The binder covers a largely acidic surface of the CdiI immunity protein domain-containing protein from Erwiniaceae, where helices and their connecting loops set aspartates and glutamates around a valine, a leucine and two phenylalanines. The binder is an antibody Fv, and residues are numbered sequentially along each chain. Every structure and binding outcome here comes from prediction, with nothing measured.

Target sequence: MNKSYKNTGTLIRVFFGQDYDLFGETVEEILDSYLETENPKTAAKVCQEAEYLLSLNDQALTEAFESISQGEFYPEPWGETARTFLEKIKSHLSARL

Starting design, the first parent sequence: VH: QVQLQESGPGLVKPSETLSLTCTVSGFDVSKHPWHWVRQAPGKGLEWLGVIGYKGRTKYNTPFTSRLTISVDTSKNQFSLKLSSVTAADTAVYYCARSYFFAMDHWGQGTLVTVSS VL: EIVLTQSPDFQSVTPKEKVTITCRASQSVGDYLHWYQQKPDQSPKLLIKHASILLSGIPSRFSGSGSGTDFTLTINSLEAEDAATYYCQQRGGGTRTFGQGTKLEIK

The first candidate has lysine in place of heavy-chain Phe101, and its predicted affinity is far lower. The phenylalanine rests against target Val14, while the lysine variant cannot be placed reliably on the target, so its contacts are unknown.

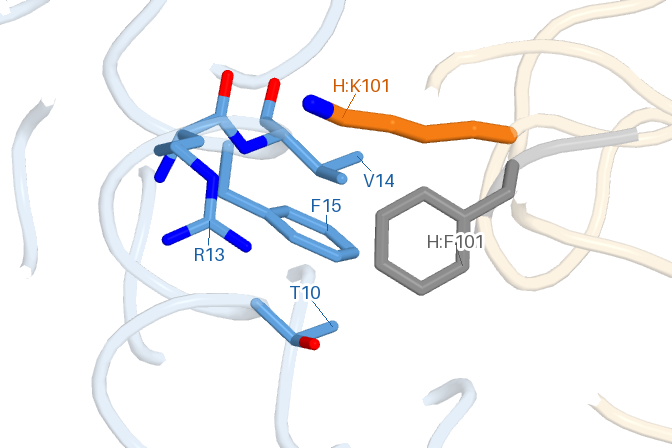
Lysine in place of heavy-chain Phe101, overlaid on the parent's pose near target Arg13 and Val14, with the old side chain gray, the new one orange and target residues blue. Dashes in these pictures mark polar contacts in a single prediction; the text goes by what most predictions agree on, which may be fewer bonds.

Tyrosine in place of heavy-chain Phe100, together with phenylalanine in place of light-chain Tyr32, is predicted to improve binding. Heavy-chain Tyr100 keeps target Phe15, trades Tyr34 for Thr10 and Val14, and hydrogen-bonds to Glu38. Light-chain Phe32 gives up the hydrogen bonds to target Arg13 and only grazes Arg13 and Val14. This comparison cannot separate the two substitutions, and both enter the parent sequence.

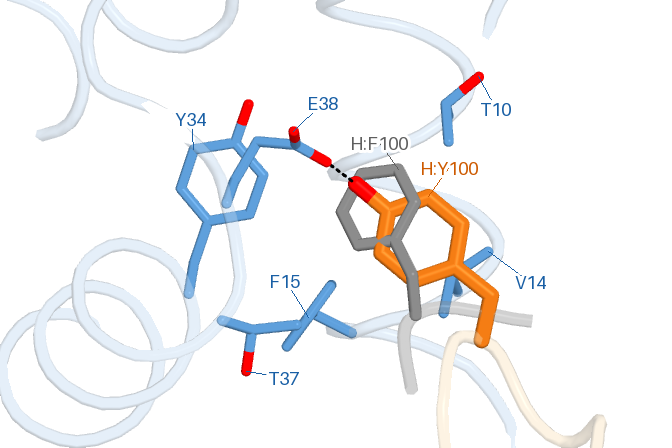
Tyrosine in place of heavy-chain Phe100, with target Thr10, Val14, Phe15 and Glu38.

With isoleucine in place of heavy-chain Gly52 and methionine in place of heavy-chain Phe101, predicted affinity is much lower. The glycine lightly touches target Leu22, and the phenylalanine contacts target Val14, Asp19, Leu22 and Phe23. No dependable pose emerges, and either substitution could be responsible.

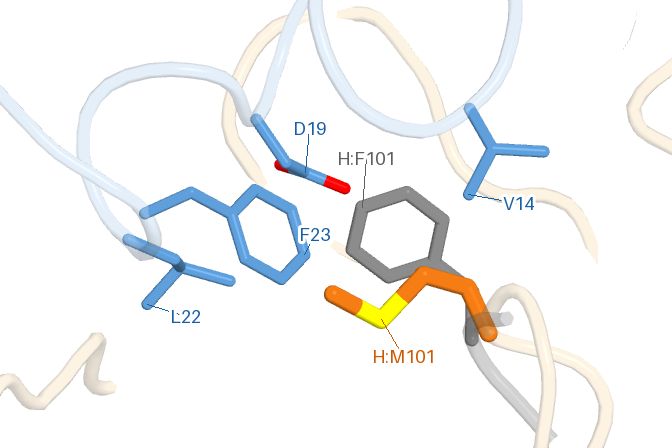
Methionine in place of heavy-chain Phe101, with target Val14, Asp19, Leu22 and Phe23.

Phenylalanine in place of heavy-chain Tyr100 leaves predicted affinity about level. The ring still lies against target Val14 and Phe15, and touches Glu38 without a hydrogen bond. The hydroxyl therefore seems dispensable, which points to light-chain Phe32 as the source of the earlier gain. The parent sequence keeps heavy-chain Tyr100.

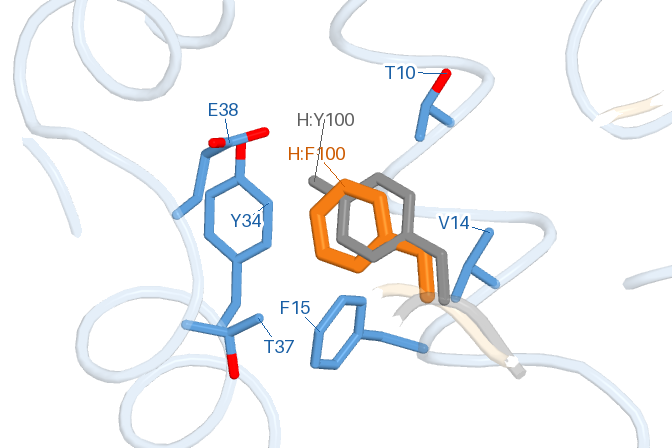
Phenylalanine in place of heavy-chain Tyr100, with target Val14, Phe15, Thr37 and Glu38.

Asparagine in place of light-chain Phe32 is predicted to impair binding severely. Although the ring only brushes target Arg13 and Val14, the variant has no trustworthy pose. A small polar side chain may fail to supply needed bulk, but such slight contacts do not explain the size of the loss.

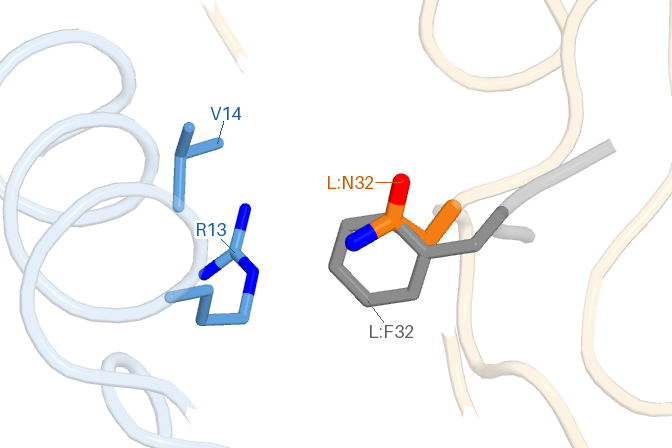
Asparagine in place of light-chain Phe32, with target Arg13 and Val14.

A candidate with tyrosine in place of heavy-chain Gly52 and arginine in place of heavy-chain Tyr53 has far lower predicted affinity. In the parent, heavy-chain Tyr53 makes a backbone-to-backbone hydrogen bond with target Leu22 and lies along Leu22, Phe23 and Gly24. The variant's placement is uncertain. A large ring replacing glycine might crowd this close approach, though neither substitution is isolated here.

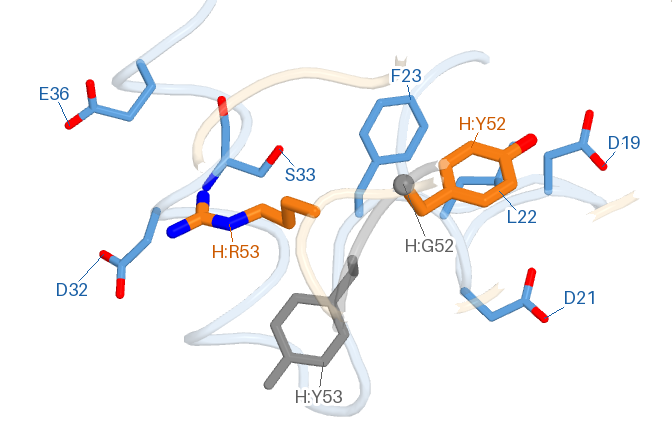
Tyrosine and arginine in place of heavy-chain Gly52 and Tyr53, overlaid on the parent's pose near target Leu22, Phe23 and Ser33.

Predicted affinity is lower with leucine in place of heavy-chain Gly52 and glutamate in place of light-chain Gly94. The first glycine skims target Leu22, and the second target Gln18 and Asp19. The variant sits differently, with the leucine against target Ser33, Glu36 and Thr37, and the glutamate touching target Asn39 near the like charge of Glu38. The original pose may lack room for these side chains, and added negative charge probably suits this surface poorly.

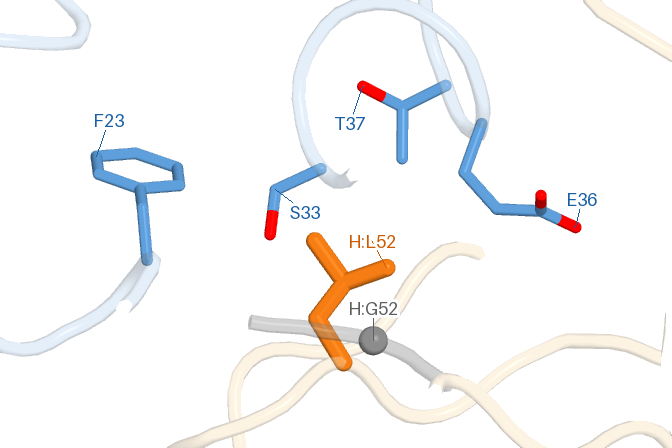
Leucine in place of heavy-chain Gly52, with the parent overlaid on the new pose near target Ser33, Glu36 and Thr37.

Glycine in place of heavy-chain His32 makes little difference to predicted binding. The histidine's hydrogen bond and packing with target Thr37 disappear. Meanwhile heavy-chain Lys54 gains a salt bridge to target Glu29, and heavy-chain Arg56 bonds to the backbone of target Asp21, perhaps compensating. The substitution is not kept.

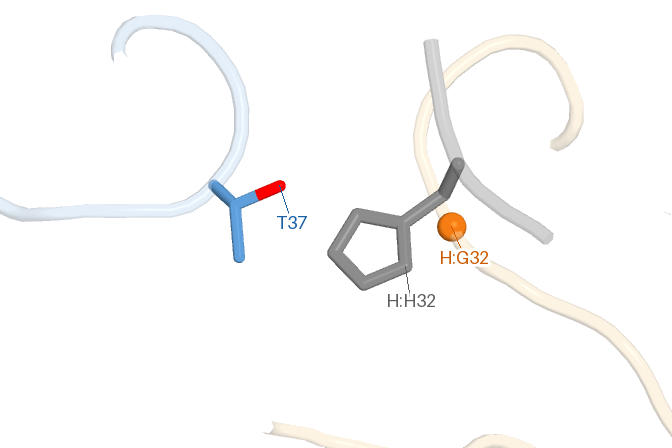
Glycine in place of heavy-chain His32, with target Thr37.

Proline in place of heavy-chain Tyr53, combined with tyrosine in place of light-chain Phe32, is predicted to impair binding. Proline, which has no backbone NH, loses the hydrogen bond with target Leu22 and retains only Phe23. The light-chain tyrosine regains a hydrogen bond to target Arg13 but undoes an apparently helpful substitution, so either change may contribute.

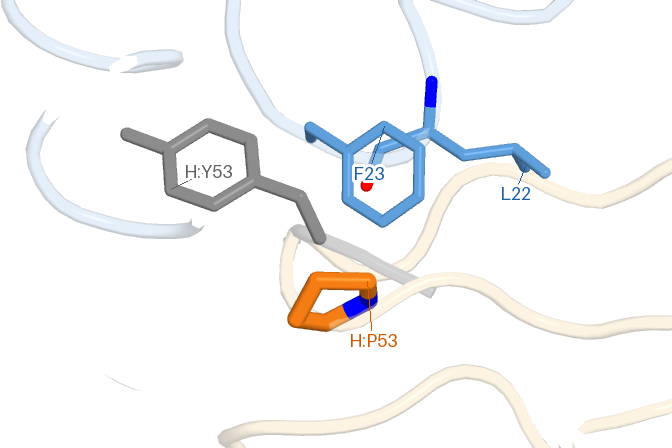
Proline in place of heavy-chain Tyr53, with the parent overlaid on the new pose near target Leu22 and Phe23.

Tyrosine in place of heavy-chain Arg56 lowers predicted affinity. Arginine forms salt bridges with target Asp21 and Glu25, whereas tyrosine merely leans on Asp21. Positive charge seems to be what matters beside this acidic pair.

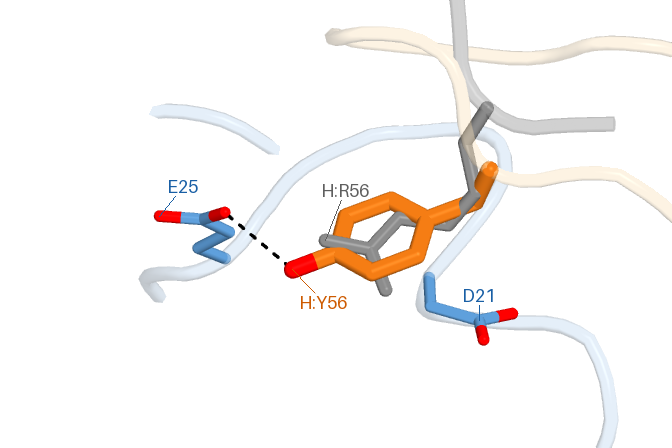
Tyrosine in place of heavy-chain Arg56, with target Asp21 and Glu25.

Lysine in place of heavy-chain Phe101, now on the current parent sequence, leaves predicted affinity essentially unchanged. Lysine keeps target Val14 but loses Asp19, Leu22 and Phe23, while other heavy-chain residues add contacts with target Ser33, Thr37 and Glu38. Its tolerance evidently depends on the surrounding sequence, for reasons the contacts leave unclear. The parent retains phenylalanine.

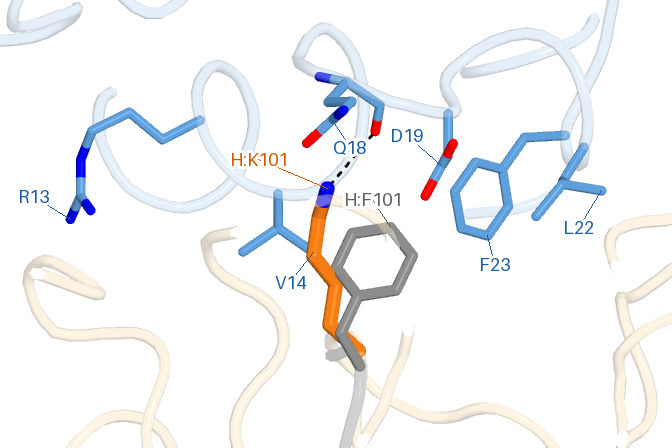
Lysine in place of heavy-chain Phe101, with target Val14, Asp19, Leu22 and Phe23.

Methionines in place of heavy-chain Pro33 and Val50 are predicted to have little effect on binding. They touch the same target residues as before, Phe23 and Leu22 respectively, suggesting that other nonpolar shapes can serve. Heavy-chain Tyr53 loses its backbone hydrogen bond with target Leu22 as polar contacts form elsewhere. Neither methionine is carried forward.

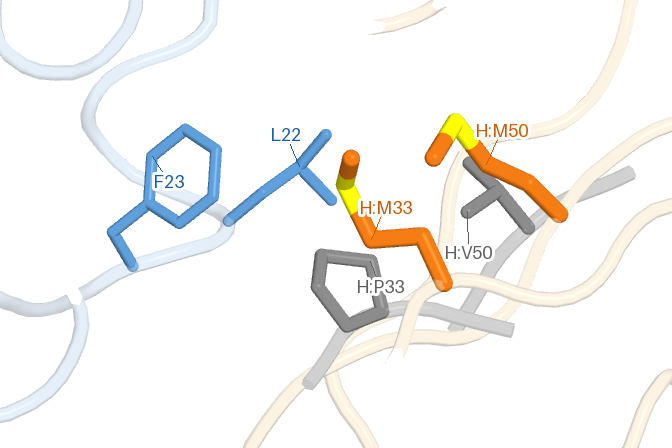
Methionines in place of heavy-chain Pro33 and Val50, with target Leu22 and Phe23.

Arginine in place of heavy-chain Tyr53, on its own, is predicted to improve binding greatly. It preserves the backbone bond with target Leu22 and the contact with Phe23, and reaches Ser33 with a hydrogen bond. Heavy-chain His32 now meets target Glu36, and heavy-chain Lys54 pairs with target Glu29. A flexible cation may fit this acidic area better than a broad ring. Arginine joins the parent sequence, and its earlier poor showing now implicates the accompanying tyrosine at heavy-chain position 52.

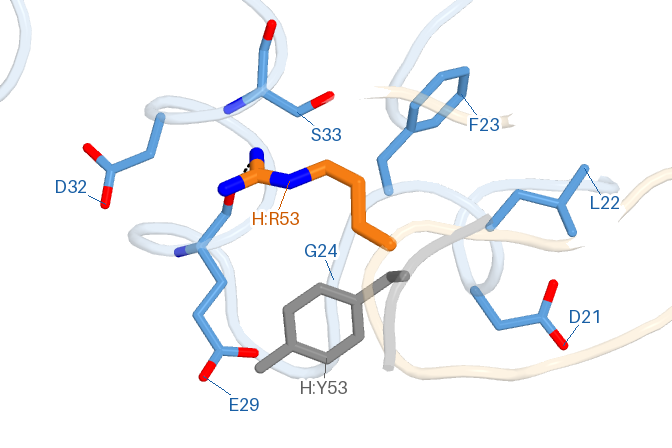
Arginine in place of heavy-chain Tyr53, with target Leu22, Phe23, Glu29 and Ser33.

With phenylalanine in place of heavy-chain Tyr100 and histidine in place of heavy-chain Phe101, predicted affinity is higher. The new phenylalanine keeps the tyrosine's packing but loses its hydrogen bond to target Glu38. Histidine leaves target Asp19 and Leu22, stays against Val14 and Phe23, and hydrogen-bonds to the Val14 backbone. A ring that both packs and bonds is a plausible source of the gain, although histidine is not tested alone. Both substitutions are carried forward.

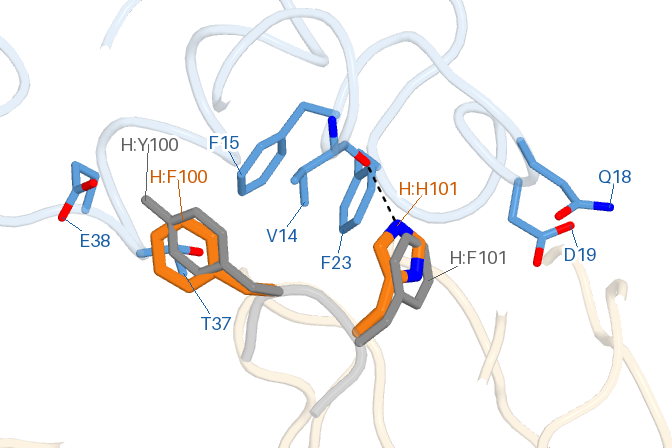
Phenylalanine and histidine in place of heavy-chain Tyr100 and Phe101, with target Val14, Phe15, Phe23 and Glu38.

Glutamine in place of heavy-chain Tyr99 and alanine in place of light-chain Asp31 are together predicted to impair binding. Glutamine maintains the contact with target Thr37 and adds a hydrogen bond, while alanine gives up the salt bridge to target Arg13. The missing charge pair is a likely cause, but losing the aromatic ring could also matter.

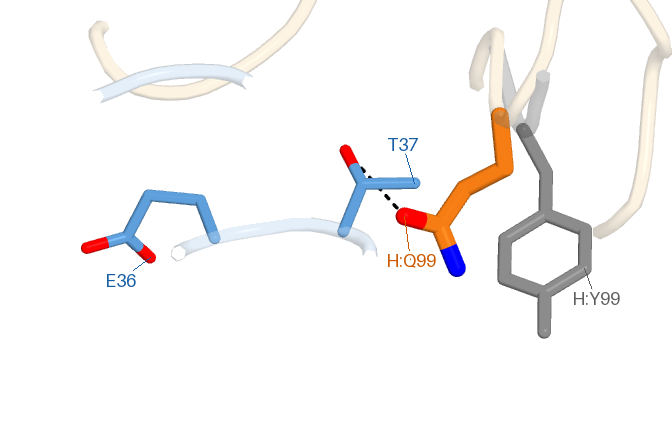
Glutamine in place of heavy-chain Tyr99, with target Glu36 and Thr37.

Valine in place of heavy-chain Arg53, with serine in place of light-chain Arg91, gives about the same predicted affinity. Valine holds the backbone bond with target Leu22 and the packing against Phe23, without reaching Ser33. Serine drops the hydrogen bond to target Gln18, but light-chain Gly92 makes one instead. Arginine's earlier benefit may therefore owe something to removing the tyrosine, since its charge and reach appear dispensable here. The parent sequence stands.

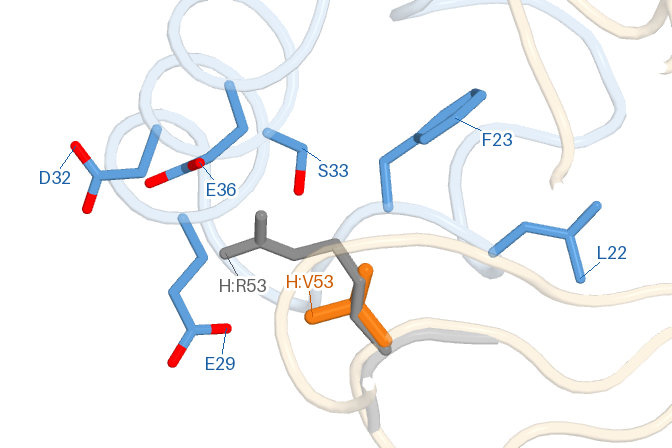
Valine in place of heavy-chain Arg53, with target Leu22, Phe23 and Ser33.

The best design overall carries heavy-chain Arg53, heavy-chain His101 and light-chain Phe32, with heavy-chain position 100 back at its original phenylalanine. Its predicted affinity is far higher than that of the starting design, and its interface is modelled with confidence.

Final sequence: VH: QVQLQESGPGLVKPSETLSLTCTVSGFDVSKHPWHWVRQAPGKGLEWLGVIGRKGRTKYNTPFTSRLTISVDTSKNQFSLKLSSVTAADTAVYYCARSYFHAMDHWGQGTLVTVSS VL: EIVLTQSPDFQSVTPKEKVTITCRASQSVGDFLHWYQQKPDQSPKLLIKHASILLSGIPSRFSGSGSGTDFTLTINSLEAEDAATYYCQQRGGGTRTFGQGTKLEIK

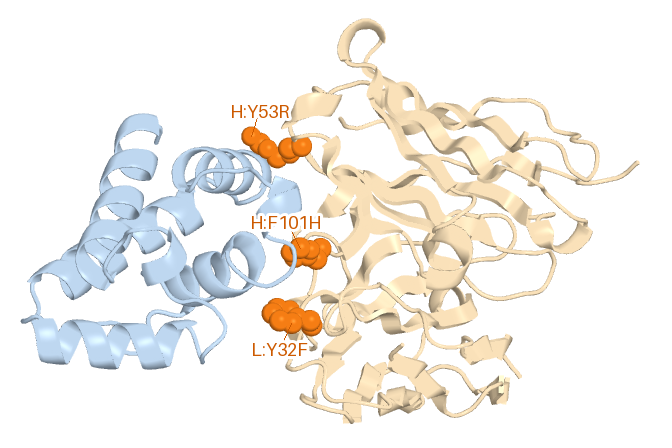
The final complex, with the target pale blue, the binder pale orange and side chains that differ from the start as orange spheres.

The predictions favor rings against target Val14 and Phe15: phenylalanine or tyrosine at heavy-chain position 100, with Phe100 beside His101 the best pairing seen. At light-chain position 32 they prefer phenylalanine. Target Leu22 and Phe23 take nonpolar side chains at heavy-chain positions 33 and 50, along with a close backbone approach from heavy-chain position 53, where arginine does well and valine matches it in the one combination tried. Around these, the favored design pairs charges: heavy-chain Lys54, Arg56 and Lys58 and light-chain Arg96 face target Asp19, Asp21 and Glu29, while light-chain Asp31 meets target Arg13.

The predictions argue most directly against asparagine at light-chain position 32 and against trading heavy-chain Arg56 for a neutral ring, and lysine at heavy-chain position 101 is risky. Heavy-chain Gly52 is best left alone, since every candidate that enlarges it fares worse, although each has a second substitution. Proline at heavy-chain position 53, glutamate at light-chain position 94, and the joint loss of heavy-chain Tyr99 and light-chain Asp31 are likewise disfavored, on the evidence of paired substitutions only.